Client: A glutamate on a helix of YhbY, a ribosome assembly RNA-binding protein from Gammaproteobacteria, meets two loops of my starting nanobody at once.

The target is: MTQIKLTTEHIKFLKARAHHLDPVLILGDKGVTENFIKEAKNAIAHHELIKIKLAGRDRDERESITDEIVTALNASLIQKIGATIILFKRNHEDPKIIFNFK

The nanobody is: EVQLVESGGGLVQAGGSLRLFCAASGFTFSTGVMAWLRQAPGKRREWVADILSSGSADYADSVKDRFTISRDNAKNTVSLQMNSLKPEDTAIYFCARRRRYRGGNYGRDEEDYQYWGQGTQVTVSS

This is the structural model for those sequences.
Amino acid sequence: MTQIKLTTEHIKFLKARAHHLDPVLILGDKGVTENFIKEAKNAIAHHELIKIKLAGRDRDERESITDEIVTALNASLIQKIGATIILFKRNHEDPKIIFNFK
Amino acid sequence: EVQLVESGGGLVQAGGSLRLFCAASGFTFSTGVMAWLRQAPGKRREWVADILSSGSADYADSVKDRFTISRDNAKNTVSLQMNSLKPEDTAIYFCARRRRYRGGNYGRDEEDYQYWGQGTQVTVSS
Repeated sequence: MTQIKLTTEHIKFLKARAHHLDPVLILGDKGVTENFIKEAKNAIAHHELIKIKLAGRDRDERESITDEIVTALNASLIQKIGATIILFKRNHEDPKIIFNFK
Repeated sequence: EVQLVESGGGLVQAGGSLRLFCAASGFTFSTGVMAWLRQAPGKRREWVADILSSGSADYADSVKDRFTISRDNAKNTVSLQMNSLKPEDTAIYFCARRRRYRGGNYGRDEEDYQYWGQGTQVTVSS
């Protein structure tokens, strides 16, 4: 199953929902390792919407790392806030987040 | 000046193998995503494989288990080992550097890549 296509309303809903989340992962000194990717895949499958902190990097490095994490997870980047990124990926087998727009 | 230069294309019989090579210069190679895409006659460029700076790779379903992407960050090179080639693999193969991701939906369409090589032709005869 491919990642669902998010509309502007989806993104606004996800941003609002993510506002109070704590980071599920913090990128360590070793960077984007195979173990980090494995943990991130497990986290996003379980929660669908996750927050990752990229502490200890400059802006250019954080942008490059963001590109790699998004690529590895095949996930949608919902928002960047300072050193924090918010990602979404639908778990088609066990959907968690319900988009209820009326 | 940014350059991506592909090599290694050619004519091969079905079932054969080729190795493509890409030399990169003019940008920070070691910290971003490199990819191979291909363009069959009359078609748009389609994603084949990508590789992270760590060496972690992902593949289109149509080439999975037959193709292997690799990179050498010290030499600024990317390669694509292509085994068990089929006539359907006939295309111009492009080395590409993924565009900085600005948010929204993730994609692997040709619009998601910033820098491109001129391409190398692969022709697989039956």

What surrounds that glutamate?

Consultant: It is target E68, numbering each chain sequentially rather than by an antibody scheme. Binder S53 hydrogen-bonds to it, while binder V33 and L52 rest against it and target T71. CDR3 reaches from this helix to the strand carrying target L77. The structures and binding effects here, however plausible, are computed rather than measured.

Client: What does L to D at position 52, in CDR2, do?

Consultant: It is predicted to diminish binding. Leucine covers target E68 and T71, whereas the aspartate design has no reliable pose. Losing that cover and putting an acid beside a glutamate may both contribute.

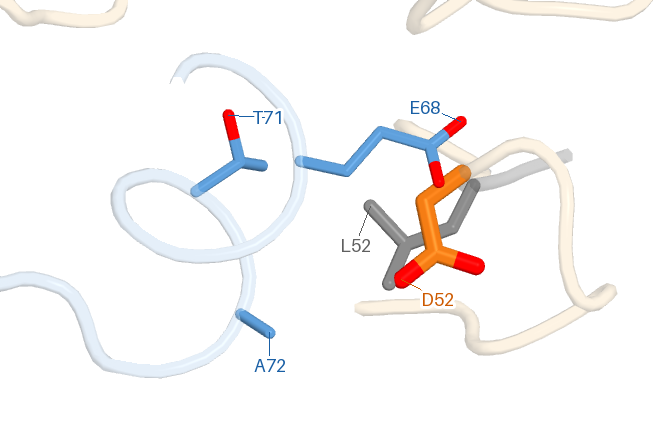
L to D at position 52, overlaid on the earlier pose, with the old side chain gray, the new one orange and target E68, T71 and A72 blue. Dashes in these pictures mark polar contacts in a single prediction; the text follows the consensus of the predictions, so the two can differ.

Client: And S to Y at position 53, next door?

Consultant: This too is predicted to diminish binding. Serine bonds to target E68 through both backbone and side chain. With tyrosine the placement becomes uncertain, perhaps because the ring is too bulky for so close an approach.

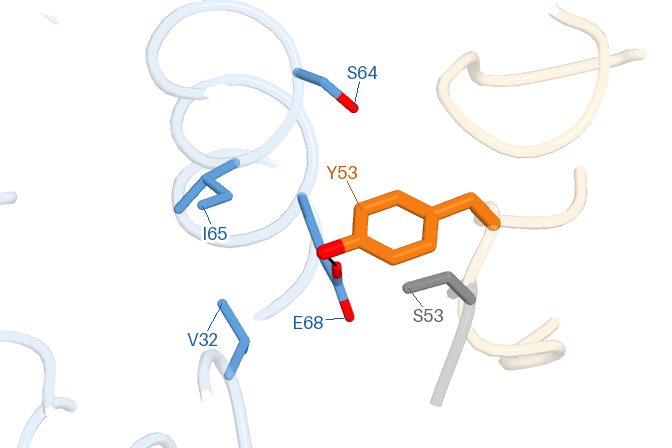
S to Y at position 53, with target V32, S64, I65 and E68.

Client: Suppose a design combines D to Y at position 50, L to T at position 52 and Y to V at position 101.

Consultant: Predicted binding is about unchanged, so the starting design remains the current lead. In CDR2, Y50 bonds to the backbone of target T71, and T52 keeps leucine's partners while adding a bond to target E68. In CDR3, V101 retains the backbone bond to target D67. Binder V33 and N105 lose some packing, so gains and losses may cancel.

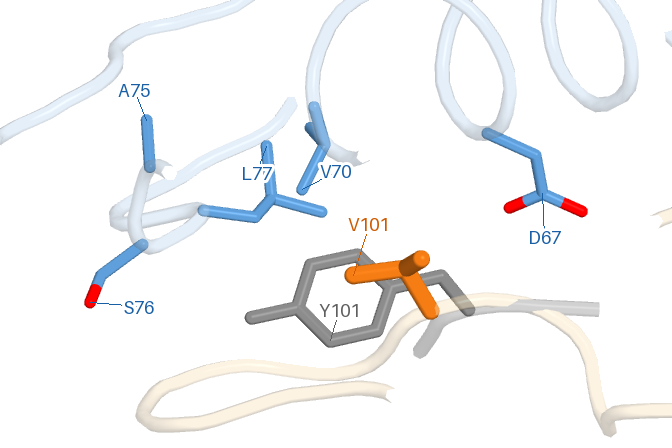
Y to V at position 101, with target D67, V70 and L77.

Client: What about D to Q at position 50 alone?

Consultant: The mutation is predicted to diminish binding. Aspartate only grazes target T71, and the glutamine design cannot be placed with confidence, so the contacts do not explain the loss.

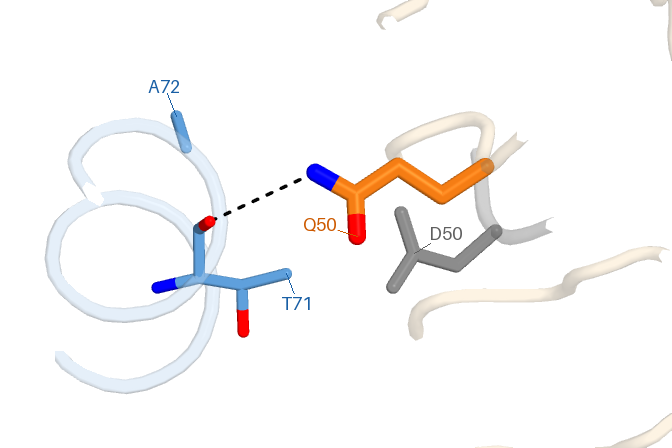
D to Q at position 50, with target T71 and A72.

Client: How about V to K at position 33, G to K at position 103 and N to M at position 105?

Consultant: Together they are predicted to diminish binding, and no dependable pose emerges. They put at risk CDR1's packing on target E68 and T71 and the bond from binder N105 to the backbone of target L6. Binder G103 has little contact to lose, but no single mutation can be blamed.

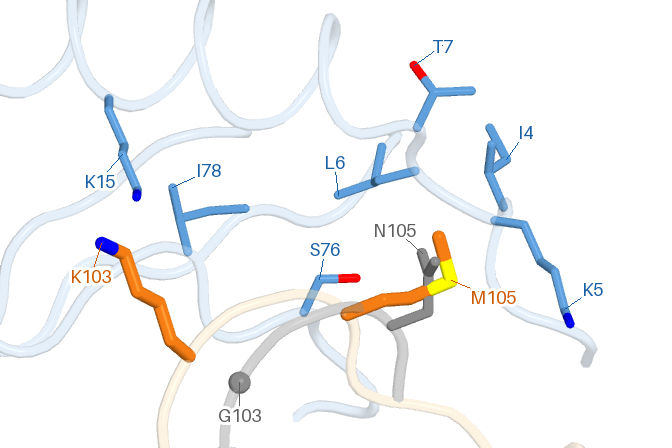
N to M at position 105 and G to K at position 103, with target K5, L6, K15 and S76.

Client: And S to I at position 53 with R to L at position 98?

Consultant: The pair is predicted to diminish binding, leaving the pose unresolved. R98, in CDR3, merely brushes target T71. Isoleucine lacks the hydroxyl that serine offers target E68, a plausible cause, though not an isolated one.

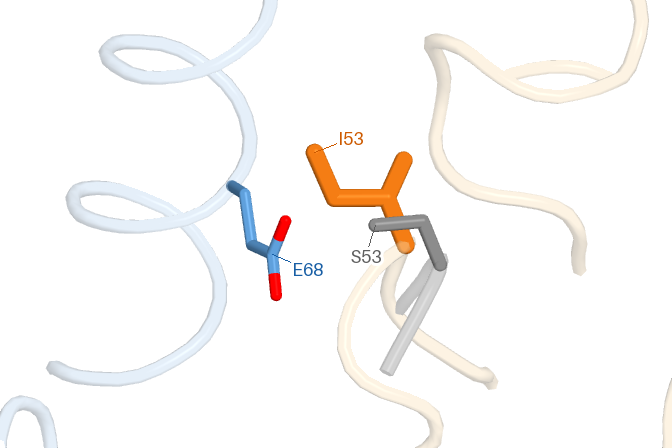
S to I at position 53, with target E68.

Client: What happens with S to Y at position 56, in CDR2?

Consultant: It is predicted to boost binding, and this design becomes the current lead. Serine has no lasting partner, whereas tyrosine lies against target I37 and hydrogen-bonds to target K41. A long ring with a polar tip seems to suit a hydrophobic spot beside a lysine. Binder D50 also settles against target T71.

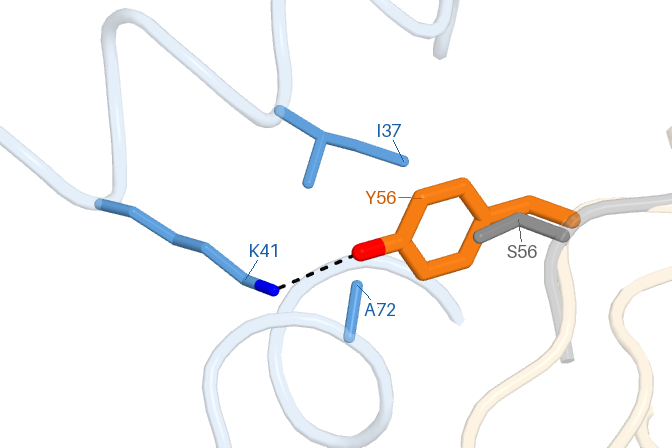
S to Y at position 56, with target I37, K41 and A72.

Client: On that lead, take V to R at position 33, R to N at position 100 and Y to D at position 106.

Consultant: That design is predicted to diminish binding sharply and has no trustworthy pose. It replaces valine's packing on the helix, arginine's salt bridges to target E63 and D67, and a ring spanning target V70, T71, N74 and A75. Making CDR3 more negative near an acidic helix may contribute.

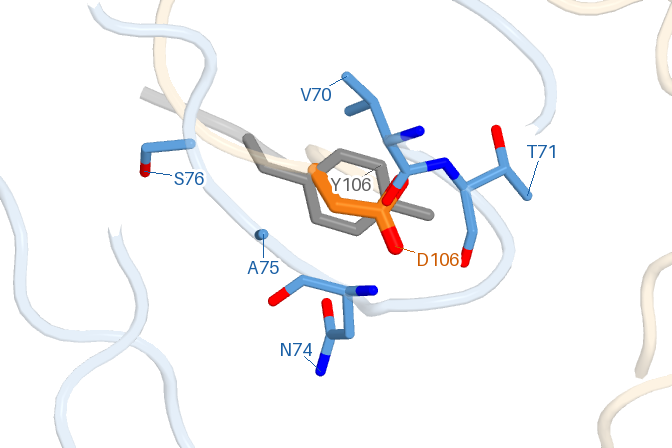
Y to D at position 106, overlaid on the earlier pose, with target V70, T71, N74 and A75.

Client: What of T to V at position 31, D to Q at position 58 and Y to V at position 106?

Consultant: These are predicted to boost binding greatly, and all three enter the current lead. In CDR1, V31 packs against target S64 in place of a backbone bond. In CDR2, Q58 bonds to target N74 and the T71 backbone, where aspartate has no steady contact. Binder V106 covers less than tyrosine but pairs backbone to backbone with target A75. Binder G32 and Y101 also gain backbone bonds, to target E68 and K80 respectively. The richer hydrogen bonding may explain the gain, which belongs to the set.

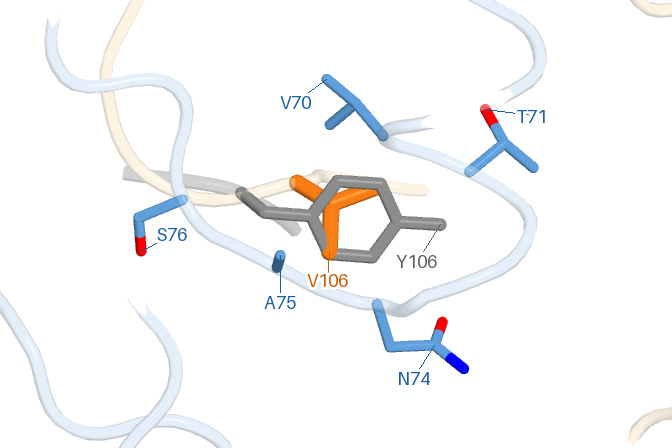
Y to V at position 106, with target V70, T71, N74 and A75.

Client: How do S to R at position 53 and Y to G at position 56 fare?

Consultant: They are predicted to diminish binding severely. No clear pose remains, probably because CDR2 gives up both its hydroxyl bond to target E68 and the tyrosine's contacts with target I37, K41 and A72.

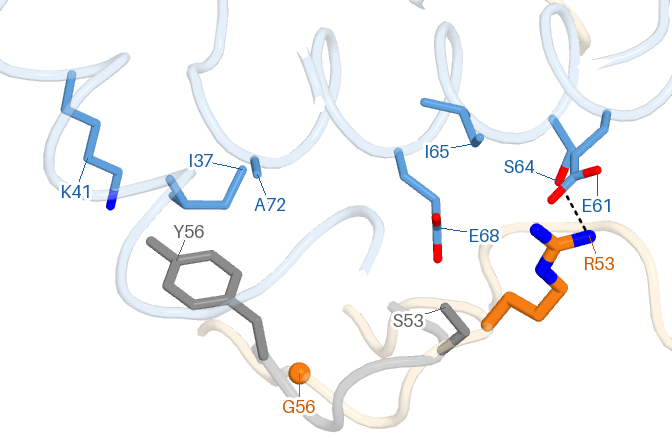
S to R at position 53 and Y to G at position 56, with target I37, K41, E68 and A72.

Client: And Y to R at position 56 with R to L at position 100?

Consultant: This pairing is also predicted to diminish binding greatly. R56 forms a salt bridge with target E34 and still touches I37, but brings positive charge near target K41, the tyrosine's bonding partner. L100 still meets target E63, with no charge to complement it. Either mismatch could matter.

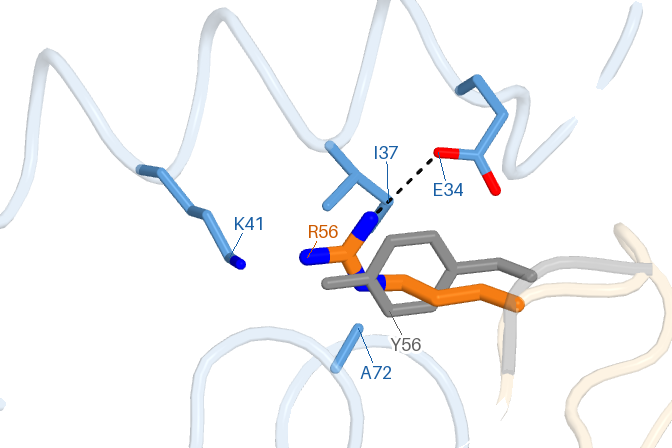
Y to R at position 56, with target E34, I37, K41 and A72.

Client: Consider G to V at position 32 and Q to L at position 58.

Consultant: They are predicted to diminish binding. Binder position 32 loses its backbone bond to target E68, and its CDR1 neighbours lose packing. L58 touches target A72 but cannot make glutamine's bonds to target T71 and N74. Extra packing elsewhere in CDR2 apparently does not compensate.

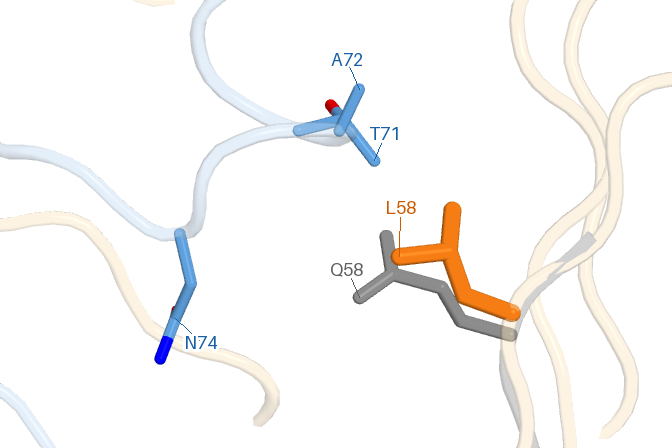
Q to L at position 58, with target T71, A72 and N74.

Client: What about L to R at position 52, G to L at position 104 and R to K at position 108?

Consultant: The trio is predicted to diminish binding strongly. R52 bonds to target T71 and the E68 backbone, while L104 touches target I11 and trades glycine's backbone pairing with target L77 for a bond to S76. However, binder positions 58 and 108 both lose their bonds to target T71 and N74, which may outweigh the additions.

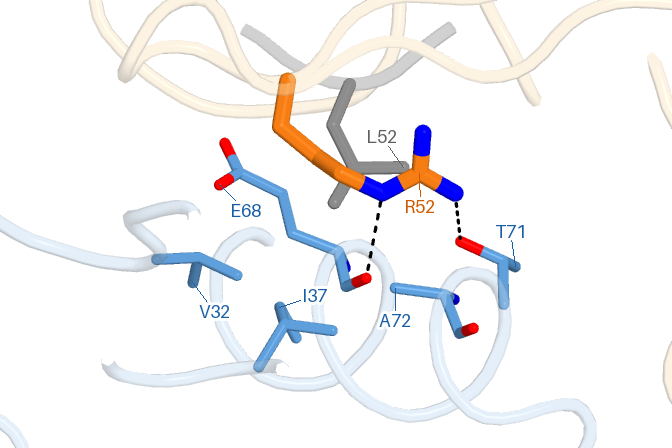
L to R at position 52, with target E68, T71 and A72.

Client: Within CDR3, what do N to S at position 105 and R to P at position 108 do?

Consultant: They are predicted to diminish binding greatly. S105 makes a backbone bond to target N74 instead of asparagine's bonds to target I4 and S76, and P108 loses arginine's hold on target T71 and N74. The pose shifts, and binder G32 and V33 lose touch with target E68, suggesting that changes here can unsettle CDR1 too.

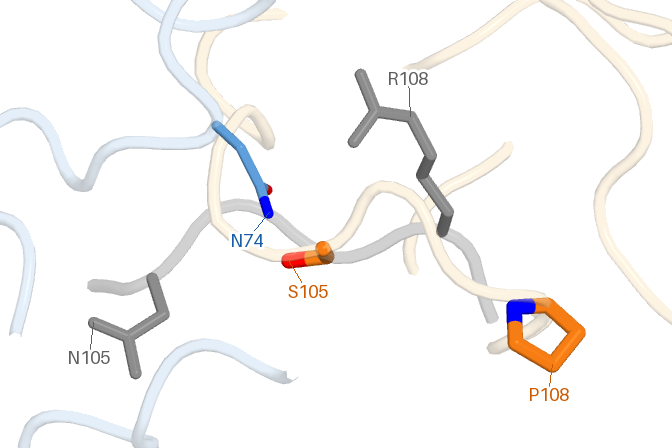
N to S at position 105 and R to P at position 108, with target N74 and the old binder overlaid on the new pose.

Client: And S to L at position 54 with N to P at position 105?

Consultant: This design is predicted to boost binding and becomes the current lead. In CDR2, L54 exchanges serine's bond to the target V32 backbone for packing along target G31, V32 and T33. P105 gives up asparagine's bonds and rests on target Q3. Nonpolar contact may suit these loops, though the two effects cannot be separated.

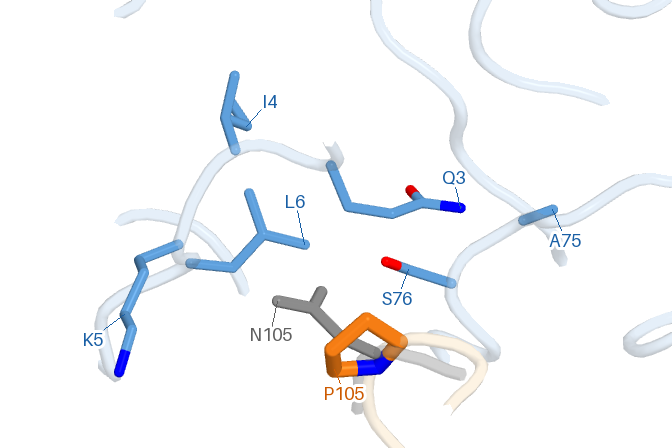
N to P at position 105, with target Q3, I4 and S76.

Client: From there, what about L to H at position 54, Y to L at position 56 and R to K at position 100?

Consultant: The combination is predicted to diminish binding steeply. H54 bonds to the backbone of target K30, and K100 bridges to target D60 as well as E63. But L56, though still against target I37, cannot bond to K41, and binder Q58, Y101 and V106 lose bonds to target N74, K80 and A75 respectively. Those losses may dominate.

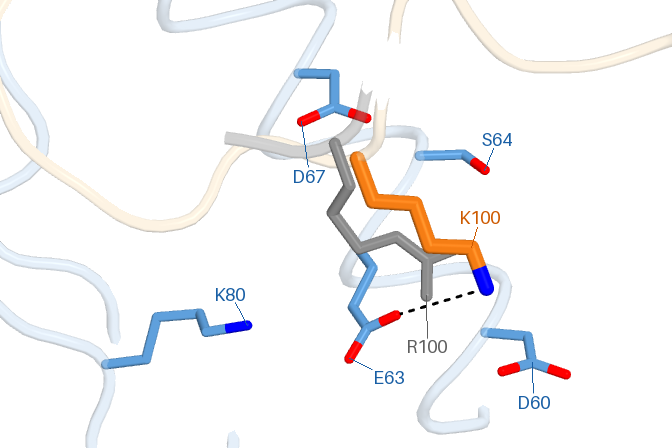
R to K at position 100, with target D60, E63 and D67.

Client: What does D to Y at position 50 do by itself?

Consultant: Here it is predicted to diminish binding. Tyrosine again bonds to the backbone of target T71, which aspartate hardly reaches. Yet binder Q58 loses its bonds to target T71 and N74, and binder Y101 its bond to target D67. The ring may compete with Q58, which the earlier Y50 design lacks.

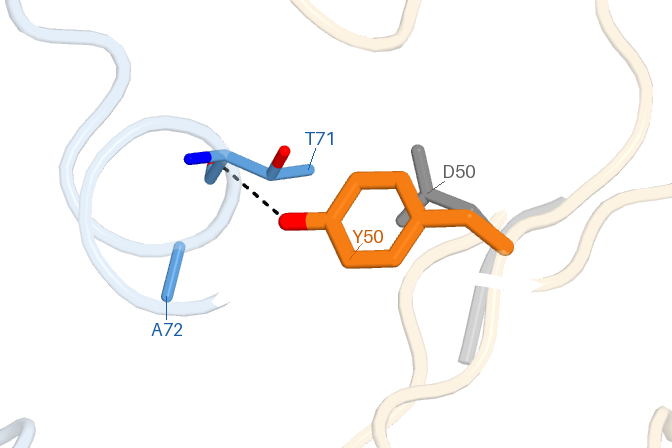
D to Y at position 50, with target T71 and A72.

Client: And L to H at position 52?

Consultant: That mutation is predicted to diminish binding greatly. Leucine's packing on target E68 and T71 gives way to an uncertain pose, perhaps because a rigid, polar ring fits poorly against the helix.

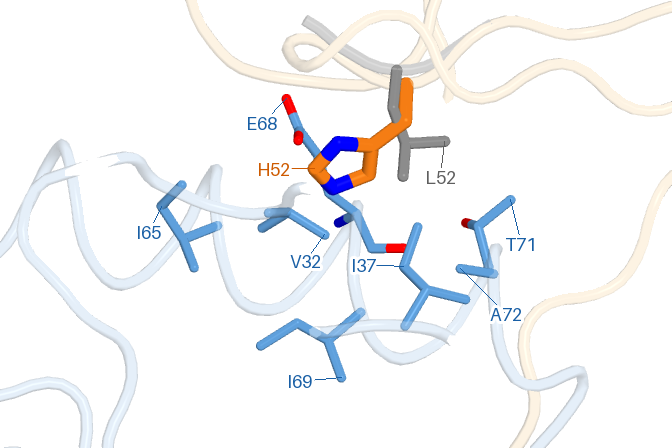
L to H at position 52, overlaid on the earlier pose, with target I37, E68, T71 and A72.

Client: Which design comes out best overall?

Consultant: The one carrying V31, L54, Y56, Q58, P105 and V106. Together these mutations are predicted to boost binding greatly over the start, with a confidently modelled interface.

Its sequence is: EVQLVESGGGLVQAGGSLRLFCAASGFTFSVGVMAWLRQAPGKRREWVADILSLGYAQYADSVKDRFTISRDNAKNTVSLQMNSLKPEDTAIYFCARRRRYRGGPVGRDEEDYQYWGQGTQVTVSS

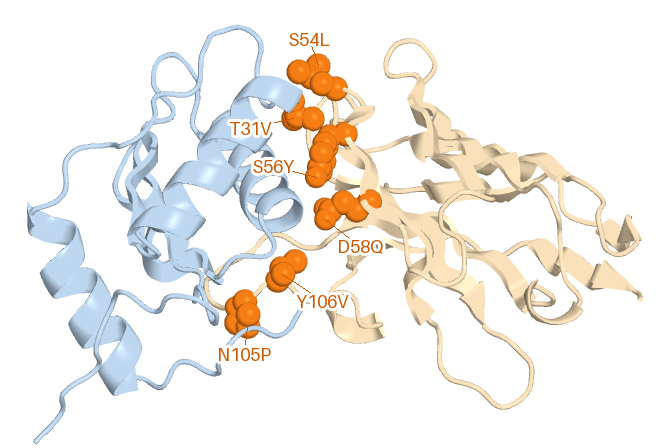
The final complex, with the target pale blue, the binder pale orange and side chains that differ from the start as orange spheres.

Client: So what does this target want from a binder?

Consultant: The predictions favor a close fit around target E68 and T71, with glycine at binder position 32, serine at 53 and compact packing residues at 33 and 52. They favor binder Q58 and R108 bonding to target N74 and the T71 backbone, tyrosine at 56 spanning target I37 and K41, and arginine at 100 facing target E63. CDR3 adds backbone bonds to target D67, A75, L77 and K80, while nonpolar residues at binder positions 54 and 105 meet the flanking loops. Many of these preferences rest on combined mutations.

They disfavor bulk at binder position 53, aspartate or histidine at 52, positive charge beside target K41, and new contacts gained at the expense of the bonds to target T71 and N74.